# Nanobody recognition of a SnoaL-like domain-containing protein

The target is a SnoaL-like domain-containing protein from Actinomycetes: MNTHITSARDVPTRLFAAFDAGDIAAVDTLVSPDLVDHNLPPGAPSAIEGMKGMIAAMRDGFTNPHHEIVYQAETDDGWVVSQWVVTATHTGPWFGLPATGRDVTCSGIDLARVVDGRIVEVRHVEELLQLQMQMQLTG

The starting nanobody, numbered sequentially along its chain, is: EVQLVESGGGLVQTGDSLRLSCAASGSISSALAMAWFRQAPGKQRELVARVFIDGITNYADFAKVRFTISRDTAKQTVYLQMSSLRPEDTAVYYCAVAFRFYPYWGQGTQVTVSS

Predicted complex (target, then binder):
Amino acid sequence: MNTHITSARDVPTRLFAAFDAGDIAAVDTLVSPDLVDHNLPPGAPSAIEGMKGMIAAMRDGFTNPHHEIVYQAETDDGWVVSQWVVTATHTGPWFGLPATGRDVTCSGIDLARVVDGRIVEVRHVEELLQLQMQMQLTG
Amino acid sequence: EVQLVESGGGLVQTGDSLRLSCAASGSISSALAMAWFRQAPGKQRELVARVFIDGITNYADFAKVRFTISRDTAKQTVYLQMSSLRPEDTAVYYCAVAFRFYPYWGQGTQVTVSS
Repeated sequence: MNTHITSARDVPTRLFAAFDAGDIAAVDTLVSPDLVDHNLPPGAPSAIEGMKGMIAAMRDGFTNPHHEIVYQAETDDGWVVSQWVVTATHTGPWFGLPATGRDVTCSGIDLARVVDGRIVEVRHVEELLQLQMQMQLTG
Repeated sequence: EVQLVESGGGLVQTGDSLRLSCAASGSISSALAMAWFRQAPGKQRELVARVFIDGITNYADFAKVRFTISRDTAKQTVYLQMSSLRPEDTAVYYCAVAFRFYPYWGQGTQVTVSS
């Protein structure tokens, strides 16, 4: 009988794949409903609902999203650090901006604390100014 | 809890001015853009104006002359100054914040312009 041993890294890695797939339901498997997000964006109703909303919006405005994990490490106290780059094509409306057909990229670093196969706590930073420059289009 | 709370709506007359405010409970300096949208009964929600993190603004055609978007980072607030209001401006006005690929929305404030 083969046994698959899931490391803490598998959880954030599967979450990035869920984002790429537009798989909102996977969030409920990989993330605690009581998720603490230390960098919760303005206006987000909760950390987990904000995450689900982001997946939905990516589906609506973009095609072929892909997160590449360029570096990943575990800390001694149970955090998984993931440095990532996401690419996608701007094919739908976004924030009143019509589709441009341009490829866009965003990079960032997530720290995720994994307990019992679920993410319970996150810290994250993103290169938002770089993304803005790619999305800045005349109307 | 991080929220966007619109205020400043109400009933006004044709030709009046009105200033809408949107207060954010989190830092807006981390937002990619902030915007005002509106939705009239039976119509789709449409962009009114937006302001990007670097201060660049965009306006819908109907708003370019009569409306001004601005933000005050120290007060965590975005504004929509509306002038020369017309009955067709009657709508629920929503504040929105874009983070990465998705927007977050306020609850909206009603603006009603009578003839």

All structures here are computed, so every effect on binding is a prediction and not a measurement.

1. Phe52Asp+Phe101Asn is expected to be a far weaker binder than the starting design, which remains the template for mutation. Originally, Phe52 in CDR2 rests on target Gln132 and Gln136, while Phe101 in CDR3 nestles among target Met58, Phe62 and Leu131. The variant has no reliable pose. Small polar groups probably replace these rings poorly, though their separate effects are unknown.

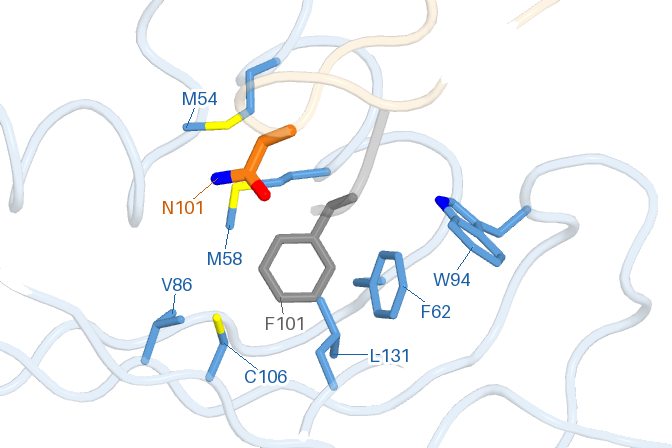
Phe101Asn overlaid on the earlier pose near target Met58, Phe62 and Leu131, with the old side chain gray, the new one orange and target residues blue. Here and below, any dashes link polar atoms that lie close in one sampled model; the description keeps to bonds found in a majority of the models.

2. Met34Val comes out ahead in the prediction and becomes the template. Both side chains at this CDR1 position only graze target Phe95. Elsewhere, binder Ile53 gains contact with target Leu128, and binder Asp54 loses its hydrogen bond to target Gln132. The contacts offer no clear explanation for the gain.

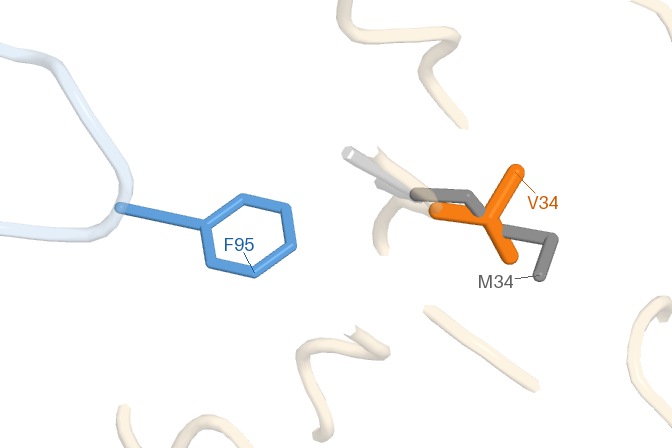
Met34Val beside target Phe95.

3. For Phe52Trp the predicted effect is positive, and the mutation is carried forward. Tryptophan keeps the contacts with target Trp94, Gln132 and Gln136 and adds Leu97 and Met135. Its larger ring appears to span the surface between the target's loop and helix more fully. Binder Asp54 also recovers its hydrogen bond, and framework Leu47 meets target Gly96.

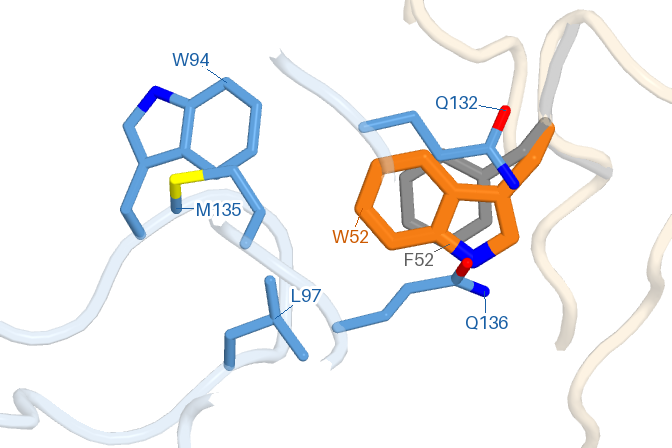
Phe52Trp with target Trp94, Leu97, Gln132, Met135 and Gln136.

4. Ser27Asp+Arg50Asn falls far behind in the prediction and is dropped. In the template, Ser27 in CDR1 scarcely reaches target Pro42, whereas Arg50 in CDR2 lies against target Phe95 and Leu97 and hydrogen-bonds to the Phe95 backbone. No dependable pose emerges. Shortening the arginine is the likelier cause, but this step does not isolate it.

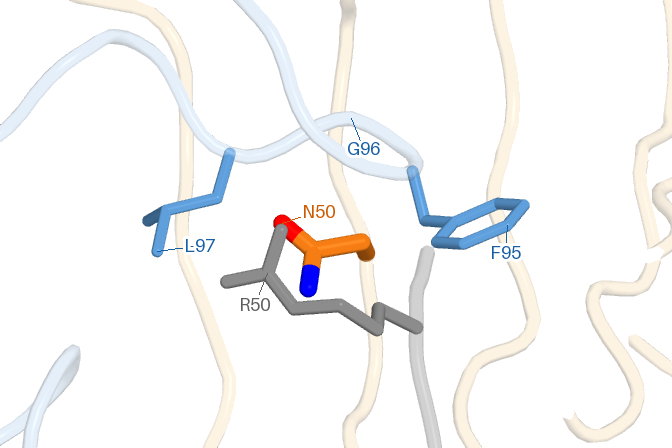
Arg50Asn near target Phe95, Gly96 and Leu97.

5. Trp52Leu is expected to bind more weakly, so tryptophan stays. Leucine still touches target Gln132 and Gln136 but gives up Trp94, Leu97 and Met135, and binder Arg50 stops packing against target Phe95. A new backbone hydrogen bond from binder Ile53 to target Gln132 does not compensate. Hydrophobicity alone seems insufficient here without a broad ring.

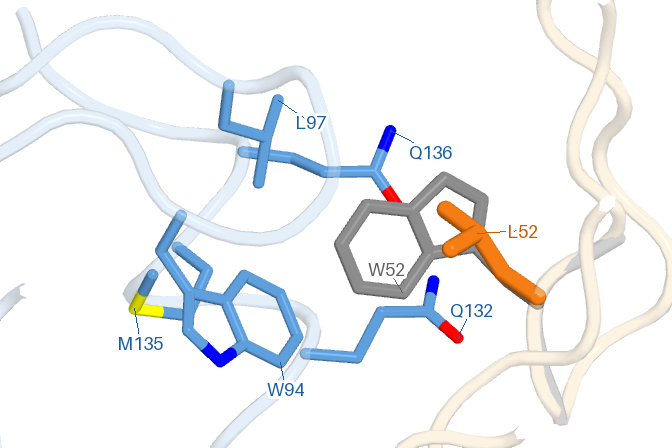
Trp52Leu with target Trp94, Leu97, Gln132, Met135 and Gln136.

6. Arg50Phe has a strongly negative predicted effect and is not kept. The ring touches target Leu97 but loses both the packing and the backbone hydrogen bond at target Phe95. Arginine probably suits this loop because it combines a long, flexible stem with a hydrogen-bond donor at its tip.

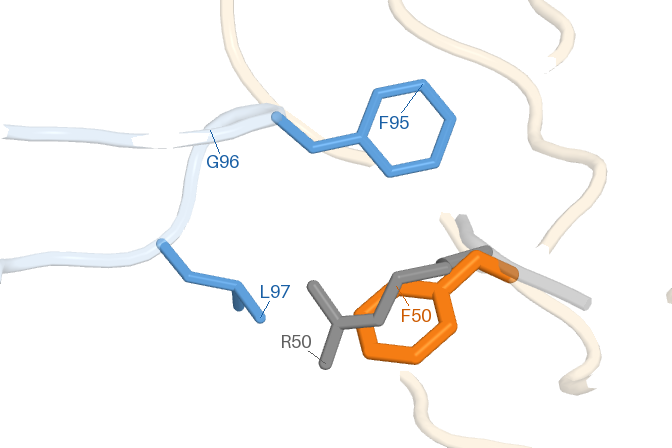
Arg50Phe against target Phe95, Gly96 and Leu97.

7. With Arg100Leu, the design comes out far behind in the prediction, and the template stands. This CDR3 arginine lies against target Trp84, Cys106 and Glu126, and the leucine variant cannot be placed with confidence. A long, positive side chain plausibly complements the aromatic ring and nearby acid in a way that leucine cannot.

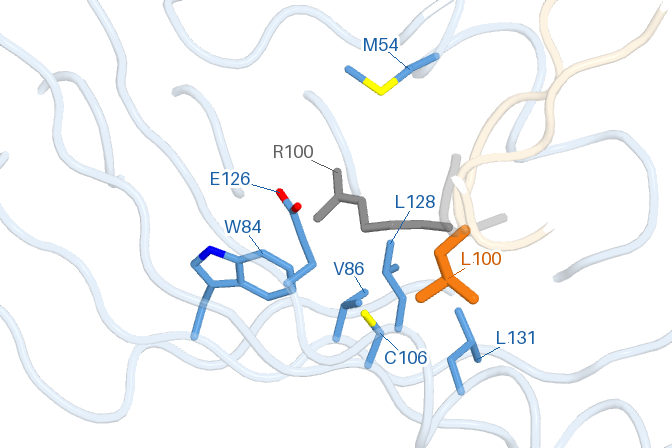
Arg100Leu overlaid on the earlier pose near target Trp84, Cys106 and Glu126.

8. Leu32Phe+Trp52Phe is expected to be a much weaker binder and is set aside. In CDR1, Phe32 retains the leucine's contacts with target Trp94, Leu128, Leu131 and Gln132 and adds Met135, but binder Phe52 keeps only Gln132. Binder Val97 leaves target Pro42, and binder Tyr104 loses its hydrogen bond to the target Gly50 backbone. Reversing step 3 probably contributes, while the share due to Phe32 is unresolved.

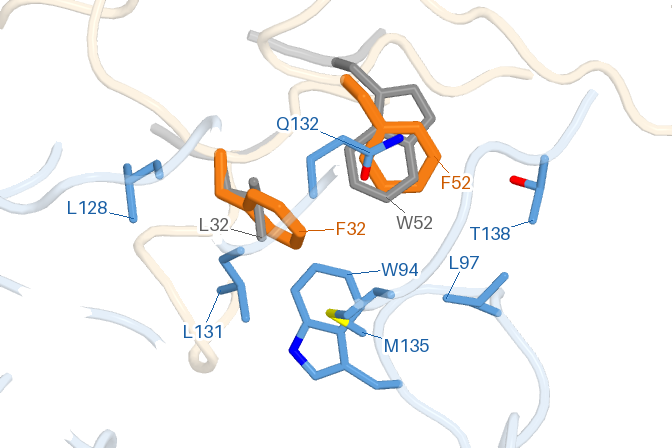
Leu32Phe+Trp52Phe with target Trp94, Leu97, Leu131, Gln132 and Met135.

9. The predicted effect of Arg50Gly+Val97Ile is sharply negative, leaving the template unchanged. Glycine removes the side chain that holds target Phe95 and Leu97, while isoleucine enlarges a CDR3 residue that touched target Pro42. The model finds no trustworthy pose. Loss of the arginine would agree with step 6, although Ile97 may also matter.

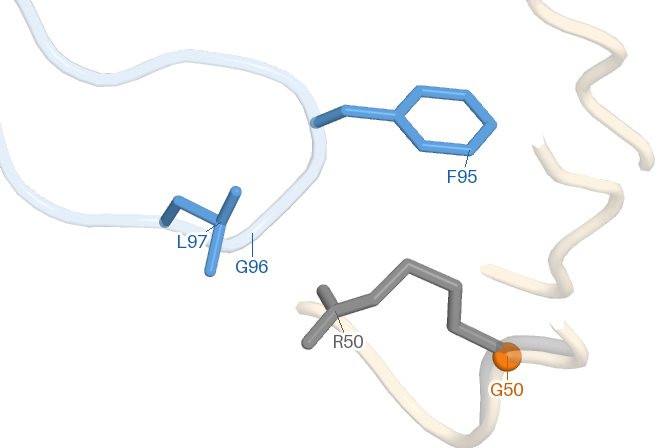
Arg50Gly overlaid on the earlier pose beside target Phe95, Gly96 and Leu97.

10. Ala98Val comes out behind in the prediction and is discarded. Either residue at this CDR3 position touches target Trp94 and Phe95, so the contacts do not explain the difference. The space beside these rings may be too tight for a branched side chain.

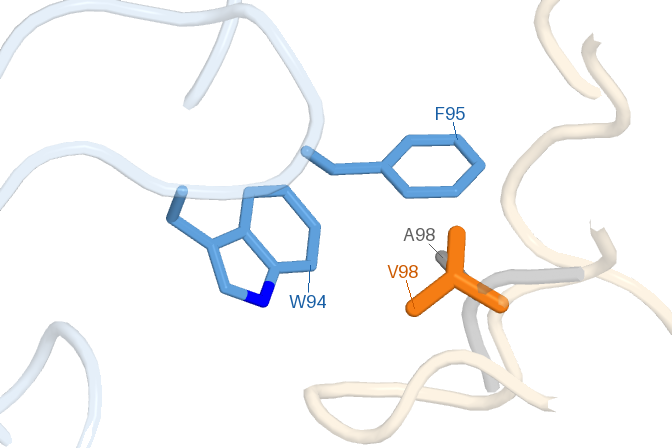
Ala98Val beside target Trp94 and Phe95.

11. Ile53Leu+Tyr104Leu is expected to be a stronger binder and becomes the template. In CDR2, Leu53 preserves the packing against target Leu128 and Leu129 and adds a backbone hydrogen bond to Gln132. In CDR3, Leu104 keeps target Gly43 and Ala44 but loses Pro41 and Gly50, including the hydrogen bond. Binder Leu32 also releases target Leu128. A better CDR2 fit may outweigh these losses, but neither mutation can be credited alone.

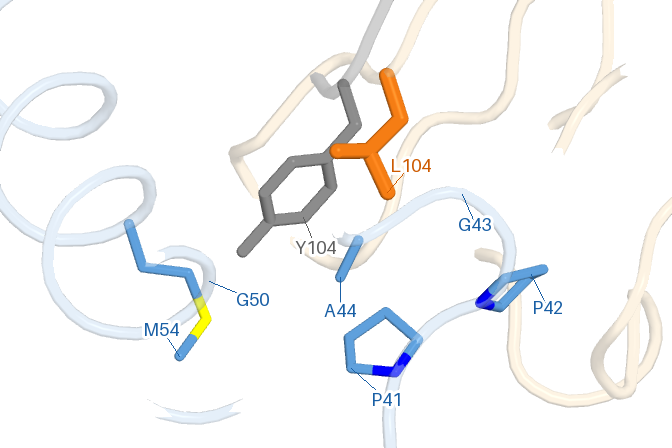
Tyr104Leu near target Pro41, Gly43, Ala44 and Gly50.

12. Ser30Trp drops far behind in the prediction and is not adopted. The CDR1 serine only brushes target Pro42 and Leu128, whereas tryptophan meets Pro41 and the pose shifts. Binder Phe99 gains target Leu40 and Ala44, and binder Arg100 forms a salt bridge with target Asp37. However, binder Leu32 loses target Leu131, and binder Trp52 loses target Leu97 and Met135. The added bulk seems to displace more valuable packing.

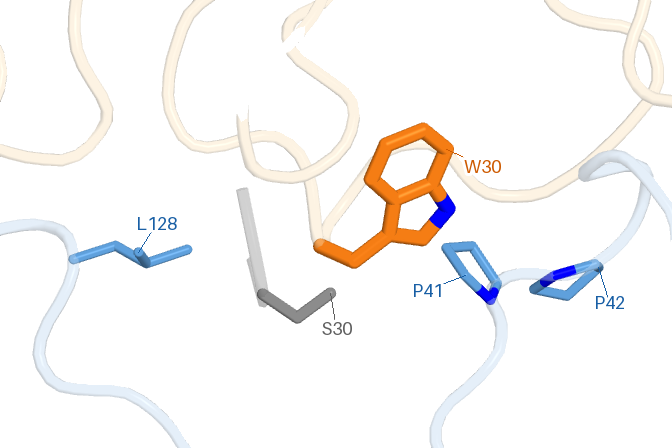
Ser30Trp near target Pro41, Pro42 and Leu128.

13. Phe101Tyr gives a large negative effect in the prediction, so phenylalanine is retained. Its ring sits among target Met58, Phe62, Val104 and Leu131, and its backbone hydrogen-bonds to target Trp94. With tyrosine, no convincing pose is found. This nonpolar pocket probably accommodates polar groups poorly, a reading that also fits the asparagine of step 1.

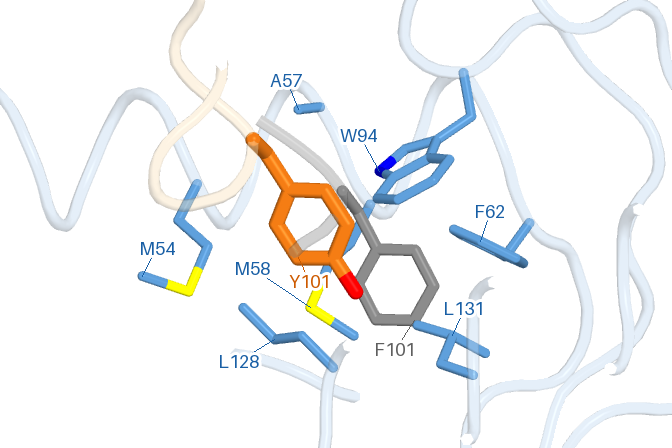
Phe101Tyr among target Met58, Phe62, Trp94 and Leu131.

14. Ser30Leu+Asp54His is expected to be a weaker binder, and the template holds. Leu30 now touches target Asn39. In CDR2, His54 stays against target Leu129 but lacks the aspartate's backbone and side-chain hydrogen bonds to target Gln132, and binder Leu47 leaves target Gly96. Either the lost bonds or the bulk at position 30 could be responsible.

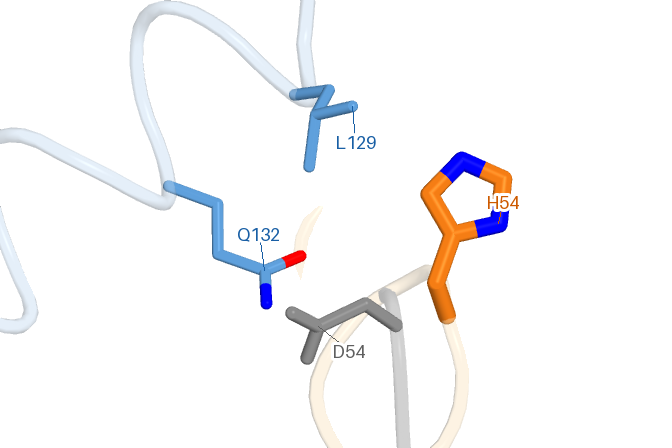
Asp54His beside target Leu129 and Gln132.

15. For Leu32Ile the predicted effect is negative, and leucine remains. Isoleucine keeps target Trp94 and Leu131 but trades Gln132 for Leu128, while binder Leu53 loses target Leu129. Gains elsewhere, including a backbone hydrogen bond between binder Val2 and target Gly43, do not offset the change. Branching nearer the backbone may alter how the binder sits on the target helix.

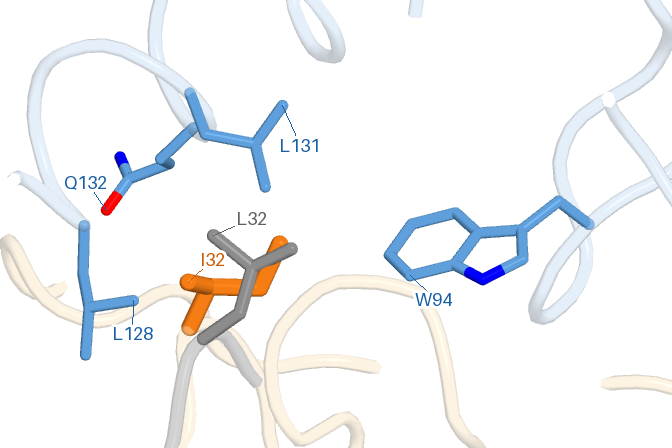
Leu32Ile with target Trp94, Leu128, Leu131 and Gln132.

16. Tyr102Gln comes out behind in the prediction and is not carried forward. The CDR3 tyrosine covers target Gly50, Gly53, Met54 and Ala57. Glutamine loses Gly50, although binder Phe101 gains target Met54 and Val86 and binder Trp52 touches target Trp94. A flat ring probably covers this glycine-rich helical face better than a flexible amide.

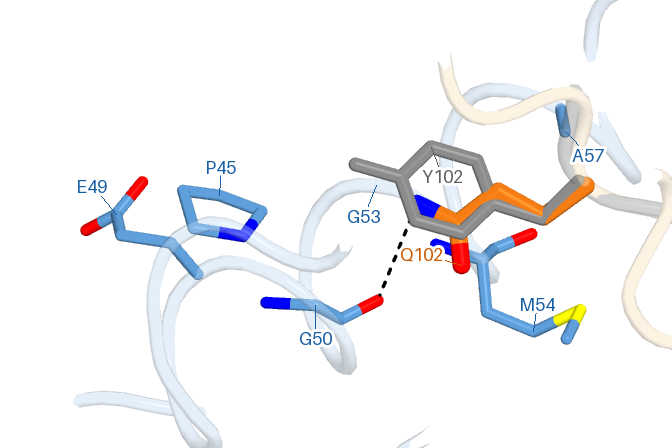
Tyr102Gln along target Gly50, Gly53, Met54 and Ala57.

The best design carries Met34Val+Phe52Trp+Ile53Leu+Tyr104Leu, has a confidently modeled interface and is predicted to bind far more strongly than the start: EVQLVESGGGLVQTGDSLRLSCAASGSISSALAVAWFRQAPGKQRELVARVWLDGITNYADFAKVRFTISRDTAKQTVYLQMSSLRPEDTAVYYCAVAFRFYPLWGQGTQVTVSS

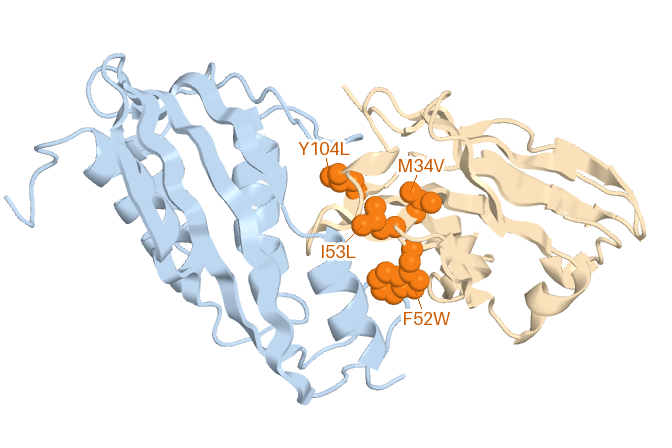
The final complex, with the target pale blue, the binder pale orange and side chains that differ from the start as orange spheres.

The predictions favor a largely nonpolar interface with a few well-placed polar groups. At the target's Trp94–Leu97 loop, binder Ala33, Ala35, Phe37, Ala96 and Pro103 surround Phe95. Here the models prefer a small alanine at binder position 98 and the reach and hydrogen bonding of Arg50. Along the target's Leu128–Gln136 helix, they favor leucine at binder position 32 and a broad tryptophan at 52, with Leu53 and Asp54 hydrogen-bonding to target Gln132.

In CDR3, they favor positively charged Arg100 by target Trp84 and Glu126, nonpolar Phe101 in the pocket at target Met58 and Phe62, and aromatic Tyr102 over the helix at target Gly53. Binder Val34 is preferred for unclear reasons, and Leu104 is supported only together with Leu53. The changes to avoid are replacing either Arg50 or Arg100, shrinking Trp52, adding polarity at binder position 101, and adding bulk at 30 or 98.